# Designing a minibinder for an XRE-family transcriptional regulator

The target is a transcriptional regulator with an XRE-family HTH domain, from Hyphomicrobiales.

Target sequence, possibly a single domain of the protein: MAVALSPGLPIDGVACRGARAMLGVSQLALAEAADCGRNLLNDFENGVRVPRVGNAVRIREALEELGALFMECRGRVAVGVDPEVASKRTPRARALGGS

Starting binder: GLDPGDPDYDRKADAFFDRLDDLLDPAAFGGAEARARLRERFARIGRRLEAAAKSPKERKVLRRFRRRKRVMETLFAVVDRDPHALDGAAARRR

Predicted starting complex, target first:
Amino acid sequence: MAVALSPGLPIDGVACRGARAMLGVSQLALAEAADCGRNLLNDFENGVRVPRVGNAVRIREALEELGALFMECRGRVAVGVDPEVASKRTPRARALGGS
Amino acid sequence: GLDPGDPDYDRKADAFFDRLDDLLDPAAFGGAEARARLRERFARIGRRLEAAAKSPKERKVLRRFRRRKRVMETLFAVVDRDPHALDGAAARRR
Repeated sequence: MAVALSPGLPIDGVACRGARAMLGVSQLALAEAADCGRNLLNDFENGVRVPRVGNAVRIREALEELGALFMECRGRVAVGVDPEVASKRTPRARALGGS
Repeated sequence: GLDPGDPDYDRKADAFFDRLDDLLDPAAFGGAEARARLRERFARIGRRLEAAAKSPKERKVLRRFRRRKRVMETLFAVVDRDPHALDGAAARRR
């Protein structure tokens, strides 16, 4: 069963890149939202550098504010996007019929 | 205090937050006494920033600080439940 990733646990760079891609958010925009250096974020996503835990948690929280959902299942981290928040990022013609 | 008219304001603010981020190292949290001291230090900083926050730049610094205070409390809650929960986190020592 998948459960919410405990609050306060950081995500790794792979989960960060995945969530950011699903949200359609640039590294620069995420760095600004998380209040971290863009180079730090790039190094984090590429596995080059391990940020301080506080930075990693701040990055996770910024992604969650942007609509990412982090869950865990059997030691894996799963990433989803809140459809209500994601629809706000699609400026045009998002068809939300009664389905 | 930081002066929003200072041409070095942004650099000084960044240096200040870099030092705060060093304090948010779980290896340095220690026991309840050390965490209480850090919480009090953040409370004192918060009061100063709230009293100073008049301009948009100063209000931005306050928002940046409040984000870090929220992260501190989140990390404290994690460590309170399991002192070793963050041993394998992304902030591994090299």

Every structure and verdict here comes from computed predictions of the interface, not from measurements of binding.

## 1. V71H/T74Q/A89K

Problem: With the starting binder as the baseline, what does V71H/T74Q/A89K do?

Solution: The mutant is predicted to bind much more weakly and is discarded. In the baseline, binder V71 in helix 3 rests against target G54, V57 and R58, binder T74 grazes target G8 and E61, and binder A89 in helix 4 lies on target P10. The mutant has no reliable pose. Larger polar side chains may fit these close contacts poorly, but no single substitution can be blamed.

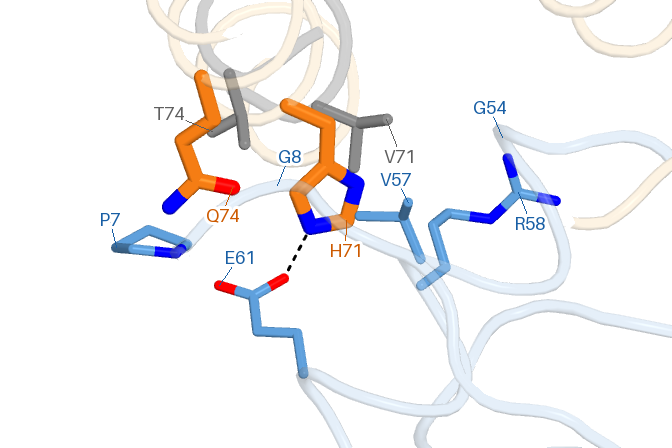
V71H and T74Q near target G8, G54, V57, R58 and E61, with old side chains gray, new ones orange and target residues blue. The close-ups each come from a single predicted structure, whose polar contacts are dashed; the description keeps to bonds found in a majority of the models.

## 2. G31D/A51R/R92N

Problem: How does G31D/A51R/R92N compare with the baseline?

Solution: It is predicted to bind more tightly and becomes the baseline. Binder positions 31, in a loop, and 51, in helix 2, have no lasting target contact before or after. In helix 4, N92 settles against target V50, which R92 only brushed. Binder R67 gains a hydrogen bond to the backbone of target R58, while binder V71 and A89 lose their packing on target G54 and P10, respectively. The new contacts may help, but the three substitutions share the credit.

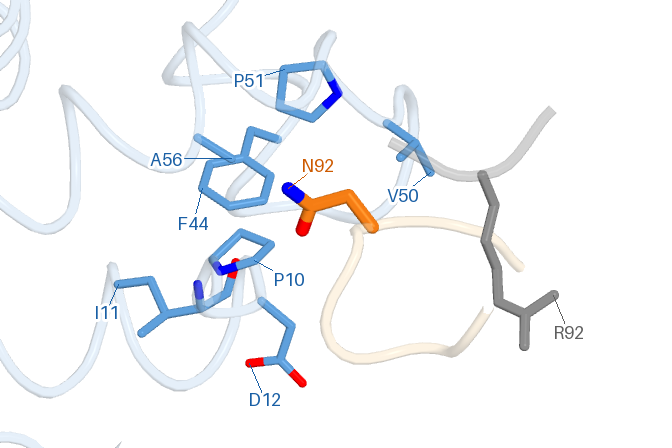
R92N near target V50 and P51, with the old binder overlaid on the new pose.

## 3. R67V/A85G

Problem: What follows from R67V in helix 3 and A85G in helix 4?

Solution: Much weaker binding is predicted, so the baseline stands. Binder R67 hydrogen-bonds to the backbone of target A33 and R58 and lies against A34 and R58, whereas binder A85 only skims target L9. The mutant cannot be placed with confidence. Valine lacks arginine's reach and hydrogen-bond donors, a plausible cause, though glycine may also loosen helix 4.

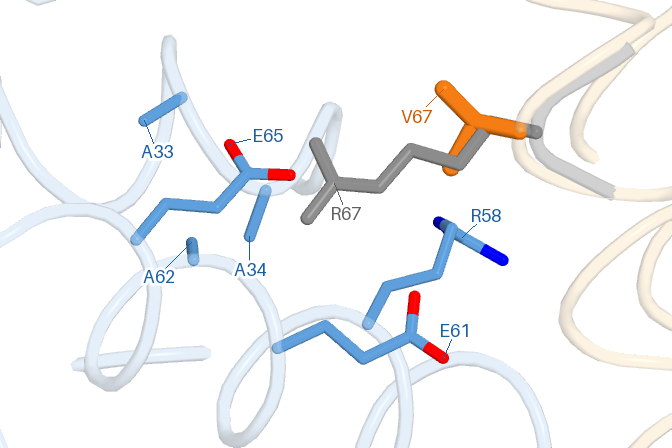
R67V near target A33, A34 and R58, overlaid on the baseline pose.

## 4. R68M/L75E/A85F

Problem: How does the binder respond to R68M/L75E/A85F?

Solution: This mutant is predicted to bind far more weakly and is dropped. Binder R68 in helix 3 forms a salt bridge and a backbone hydrogen bond with target D35, despite sitting near the positive target R58. Binder L75 covers target V53, and binder A85 is at the edge of target L9. No dependable pose remains. Methionine cannot pair with aspartate and glutamate is a poor partner for valine, so either could contribute, as could the bulk of F85.

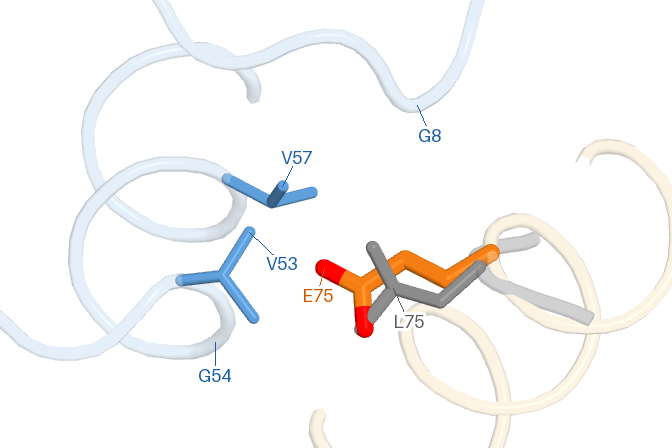
L75E near target V53, G54 and V57, overlaid on the baseline pose.

## 5. D21W/R94E

Problem: What is the effect of D21W/R94E?

Solution: Predicted binding is much weaker, and neither substitution is kept. Binder D21 in helix 1 makes a salt bridge with target R58, while the terminal binder R94 only grazes target G47, V48 and V50. The model finds no convincing placement for the mutant. Replacing the acid with a bulky, neutral ring is a likely cause, although the charge reversal at 94 is not tested separately.

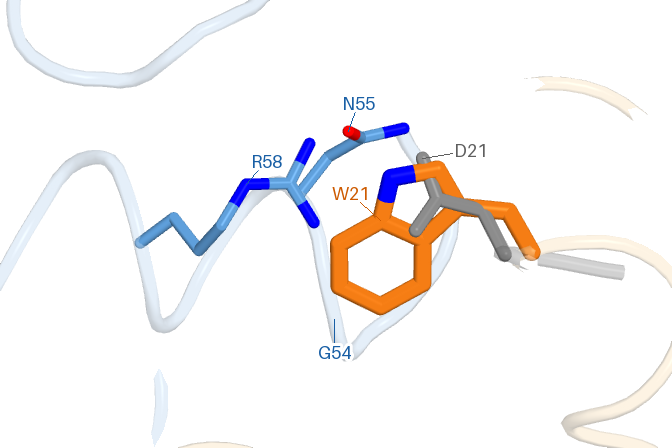
D21W near target G54, N55 and R58, overlaid on the baseline pose.

## 6. R67E/A91I/N92I

Problem: Where does R67E/A91I/N92I stand against the baseline?

Solution: It is predicted to bind more weakly and is set aside. Binder E67 still leans on target R58, but loses arginine's backbone hydrogen bonds and its packing on target A34, and brings a negative charge close to target E61. In binder helix 4, position 91 remains without steady contact, and I92 only brushes target V50, where N92 packed. As with R67V, the missing hydrogen-bond donors may matter.

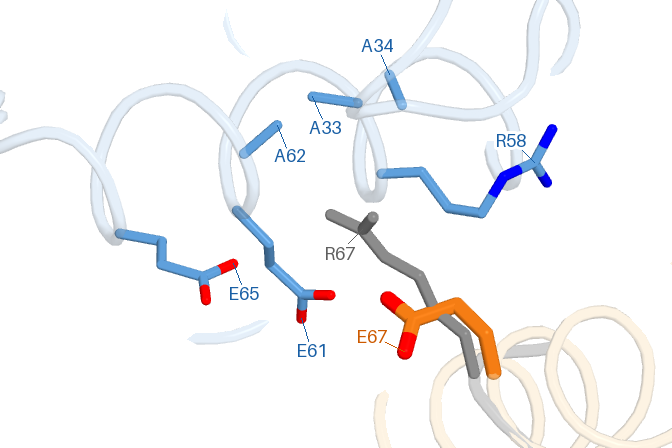
R67E among target A33, A34, R58 and E61.

## 7. A91S

Problem: What does A91S do on its own?

Solution: The mutant is predicted to bind about as tightly as the baseline, which is retained. Binder A91 has no steady contact, whereas S91 lies along target V50, P51 and R52 and hydrogen-bonds to the backbone of the last two. A small polar residue can suit exposed loop backbone, yet these added contacts bring no predicted gain.

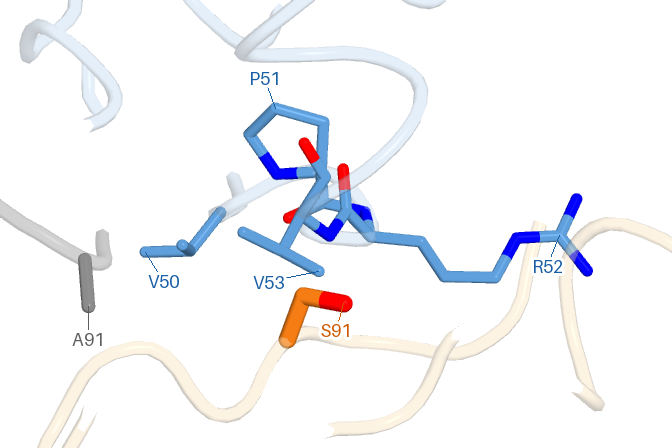
A91S beside target V50, P51 and R52, with the old binder overlaid on the new pose.

## 8. A34K/R64A

Problem: What happens when the binder carries A34K/R64A?

Solution: It is predicted to bind much more weakly, and the baseline is unchanged. Binder position 34, in helix 2, stays clear of the target. In helix 3, R64 packs against target D35 and forms a salt bridge with it, but A64 hardly reaches it. Binder R67 also loses its hydrogen bond to the backbone of target R58. The lost charge pair is the likeliest explanation, though an indirect effect of K34 is possible.

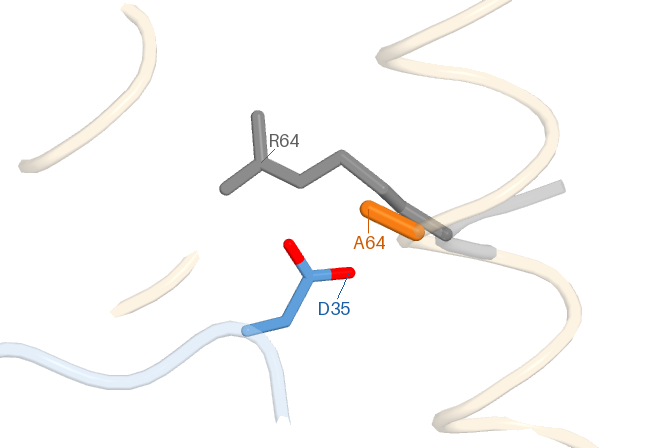
R64A next to target D35.

## 9. R63Y/R67L/A85Y

Problem: How does R63Y/R67L/A85Y fare?

Solution: Far weaker binding is predicted, and the mutant is not carried forward. Binder R63 in helix 3 has no regular target partner and binder A85 barely meets target L9, but binder R67 hydrogen-bonds to the backbone of target A33 and R58. The mutant's pose is unresolved. Leucine, like valine and glutamate, cannot donate those bonds, which fits all three results at 67, although each involves other substitutions.

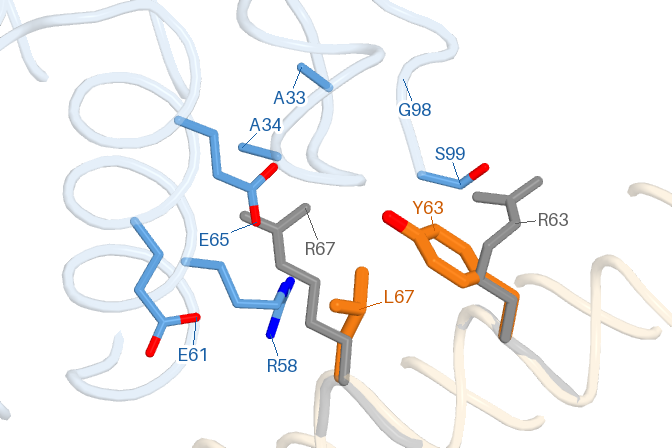
R67L and R63Y near target A33, A34, R58 and E61, overlaid on the baseline pose.

## 10. D21P/R64S/L75F

Problem: What comes of D21P/R64S/L75F?

Solution: The mutant is predicted to bind much more weakly and is discarded. It gives up the charges behind two salt bridges, binder D21 with target R58 and binder R64 with target D35, and enlarges binder L75, which rests on target V53. No trustworthy pose emerges. Lost charge pairing would fit the earlier mutants at 21 and 64, and proline may also disrupt helix 1. The effect of F75 alone is unknown.

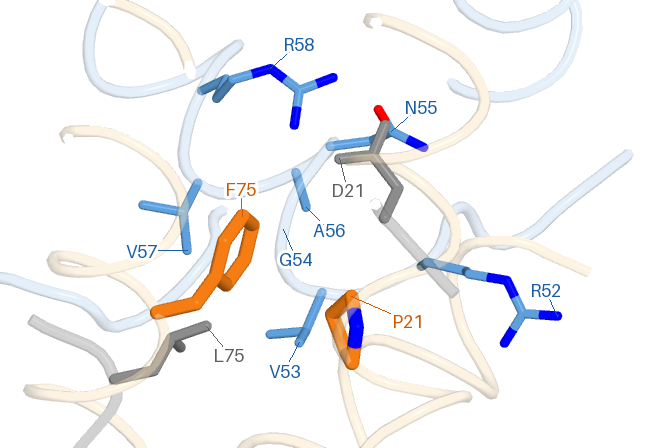
L75F and D21P near target V53, G54 and R58, overlaid on the baseline pose.

## 11. A91L

Problem: How does A91L affect the binder?

Solution: Predicted binding is essentially unchanged, so A91 stays. Neither alanine nor leucine at this helix 4 position holds a target contact. Together with A91S, this suggests a tolerant site that contributes little.

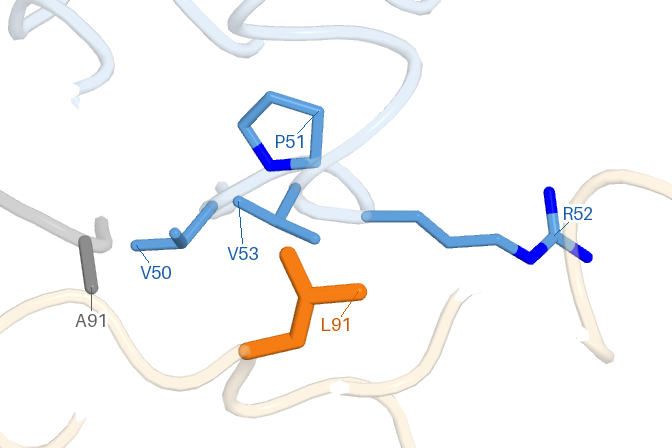
A91L near target V50, P51 and R52, with the old binder overlaid on the new pose.

## 12. F17L

Problem: What is the outcome of F17L in helix 1?

Solution: The mutant is predicted to bind more tightly and is the new baseline. Neither F17 nor L17 contacts the target steadily. Elsewhere, binder D22 gains packing on target R52, and binder R67 loses its hydrogen bond to the backbone of target R58. The smaller side chain may let helix 1 settle differently, but the contacts do not clearly explain the gain.

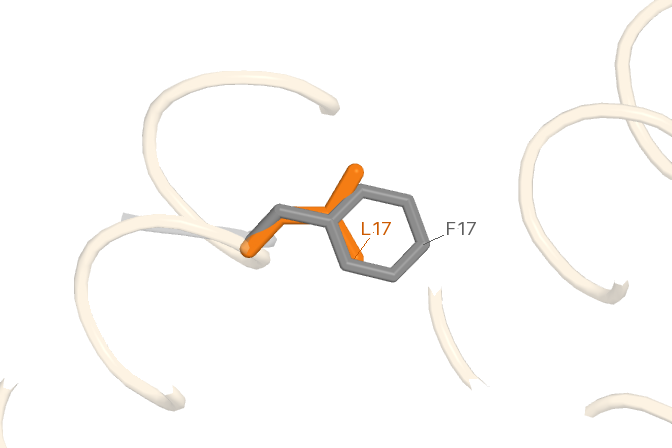
F17L, with no target residue near enough to be drawn.

## 13. E33R

Problem: What does the charge reversal E33R do?

Solution: It is predicted to bind about equally well and is not adopted. Binder position 33, in helix 2, has no lasting target contact with either side chain, which probably explains why its charge matters so little.

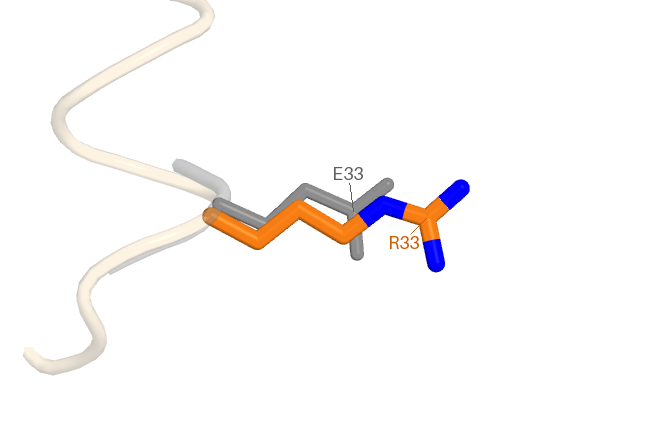
E33R, with no target residue close enough to appear.

## 14. R70H/R93N

Problem: How does R70H/R93N compare?

Solution: Binding is predicted to be neither appreciably tighter nor weaker, and the baseline remains. In binder helix 3, H70 replaces the salt bridge from R70 to target E61 with a hydrogen bond. In helix 4, N93 loses the light touch of R93 on target P51, and binder R68 stops packing against target R58. Either the hydrogen bond is an adequate substitute or this salt bridge contributes little.

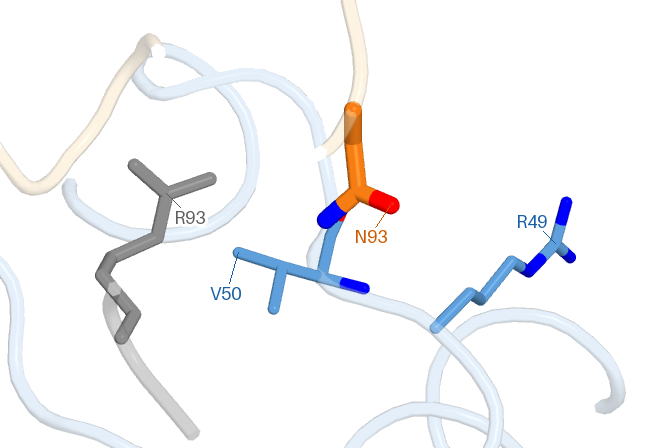
R93N near target R49 and V50, with the old binder overlaid on the new pose.

## 15. P26K/R94F

Problem: What results from P26K/R94F?

Solution: Tighter binding is predicted, and this mutant takes over as the baseline. Binder P26 in helix 1 rests on target V53, whereas K26 has no steady contact. Binder F94 trades arginine's hydrogen bond to the backbone of target V48 for nonpolar packing on V50.

Helix 1 also gains contacts: binder D18 forms a salt bridge with target R52, and binder D25 packs on R52 and hydrogen-bonds to the backbone of target V53. In helix 3, binder R68 loses its hydrogen bond to the backbone of target D35, and binder V71 and V78 lose packing on target R58 and G8, respectively. Removing proline may free helix 1 to adjust, and the aromatic ring suits valine, but neither substitution is isolated.

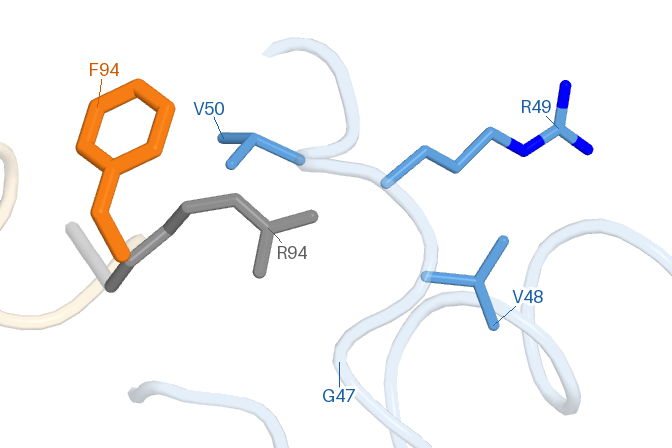
R94F beside target V48, R49 and V50.

## 16. R64W/R93E/F94H

Problem: How does the binder do with R64W/R93E/F94H?

Solution: It is predicted to bind more weakly, so the baseline is kept. Binder W64 spreads over target A33, A34 and D35 but forms no salt bridge. Binder E93 loses the packing of R93 on target V50, while binder H94 lies against target R49 and V50 and hydrogen-bonds to the V50 backbone. Binder F29 gains contact with target V53, and binder R67 leaves target A34 and is no longer near the charge of target R58. The added packing may fail to replace the charge pair with D35, consistent with the other mutants at 64.

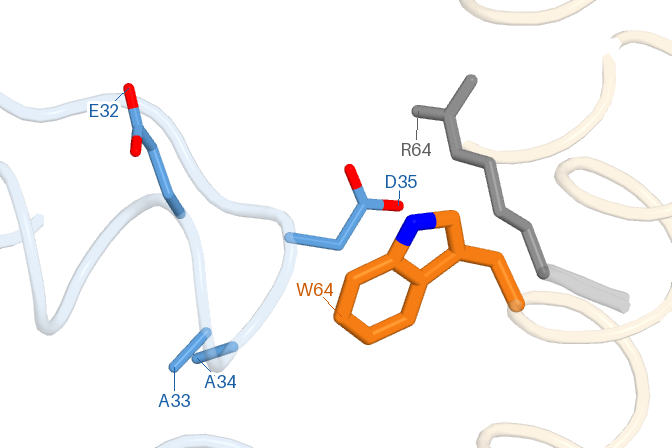
R64W alongside target A33, A34 and D35.

## 17. D21M/D25F/R93K

Problem: What is predicted for D21M/D25F/R93K?

Solution: The mutant is predicted to bind far more weakly and is dropped. In the baseline, binder D21 pairs with target R58, binder D25 lies against target R52 and V53 and hydrogen-bonds to the V53 backbone, and binder R93 rests on target V50. The mutant has no reliable pose. Two acids facing an arginine-bearing surface become nonpolar, probably a greater disturbance than the conservative R93K.

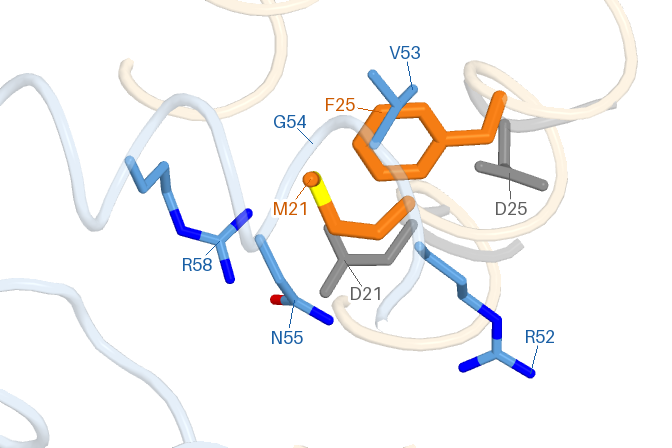
D25F and D21M near target R52, V53 and R58, overlaid on the baseline pose.

## 18. D25E

Problem: What does D25E change?

Solution: It is predicted to bind much as the baseline does, and D25 is retained. Binder E25 keeps the packing on target R52 and the hydrogen bond to the backbone of target V53, though it no longer packs on V53. Binder R67 is also no longer close to the like charge of target R58. Keeping the carboxylate appears to matter more than its exact reach.

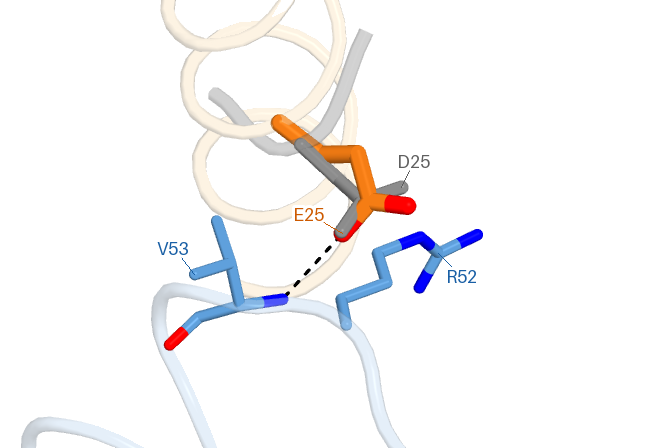
D25E beside target R52 and V53.

## What the target wants from a binder

The best design is mutant 15, which carries F17L/P26K/G31D/A51R/R92N/R94F. It has a confidently modelled interface and is predicted to bind much more tightly than the starting binder.

Final binder: GLDPGDPDYDRKADAFLDRLDDLLDKAAFGDAEARARLRERFARIGRRLERAAKSPKERKVLRRFRRRKRVMETLFAVVDRDPHALDGAAANRF

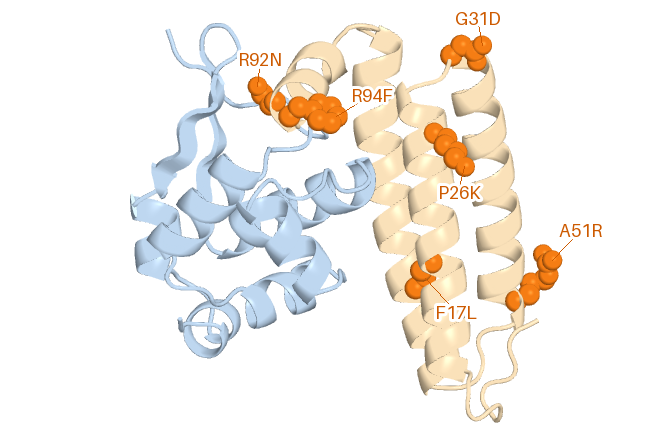
The final complex, with the target pale blue, the binder pale orange and side chains that differ from the start as orange spheres.

The predictions favor acids on binder helix 1. D18 and D22 form salt bridges with target R52, D21 pairs with target R58, and either aspartate or glutamate at binder position 25 can hydrogen-bond to the backbone of target V53.

On helix 3 they favor arginines: binder R64 and R68 pair with target D35, while binder R67 reaches the backbone of target A33 and packs on A34 and R58.

Close packing completes the modelled interface. Binder V71 and L75 meet target V57 and V53, and binder T74, V78 and L86 line the target loop from P7 to P10. Binder R93 and F94 cover target V50. Leucine is favored over phenylalanine at binder position 17, apparently for indirect reasons, while positions 33 and 91 tolerate the changes tried.

The predictions argue against removing the charge at binder 21, 64 or 68, replacing R67, or putting polar or bulkier side chains at 71 and 75. All of these warnings come from mutants with several substitutions, so each position's individual share remains uncertain.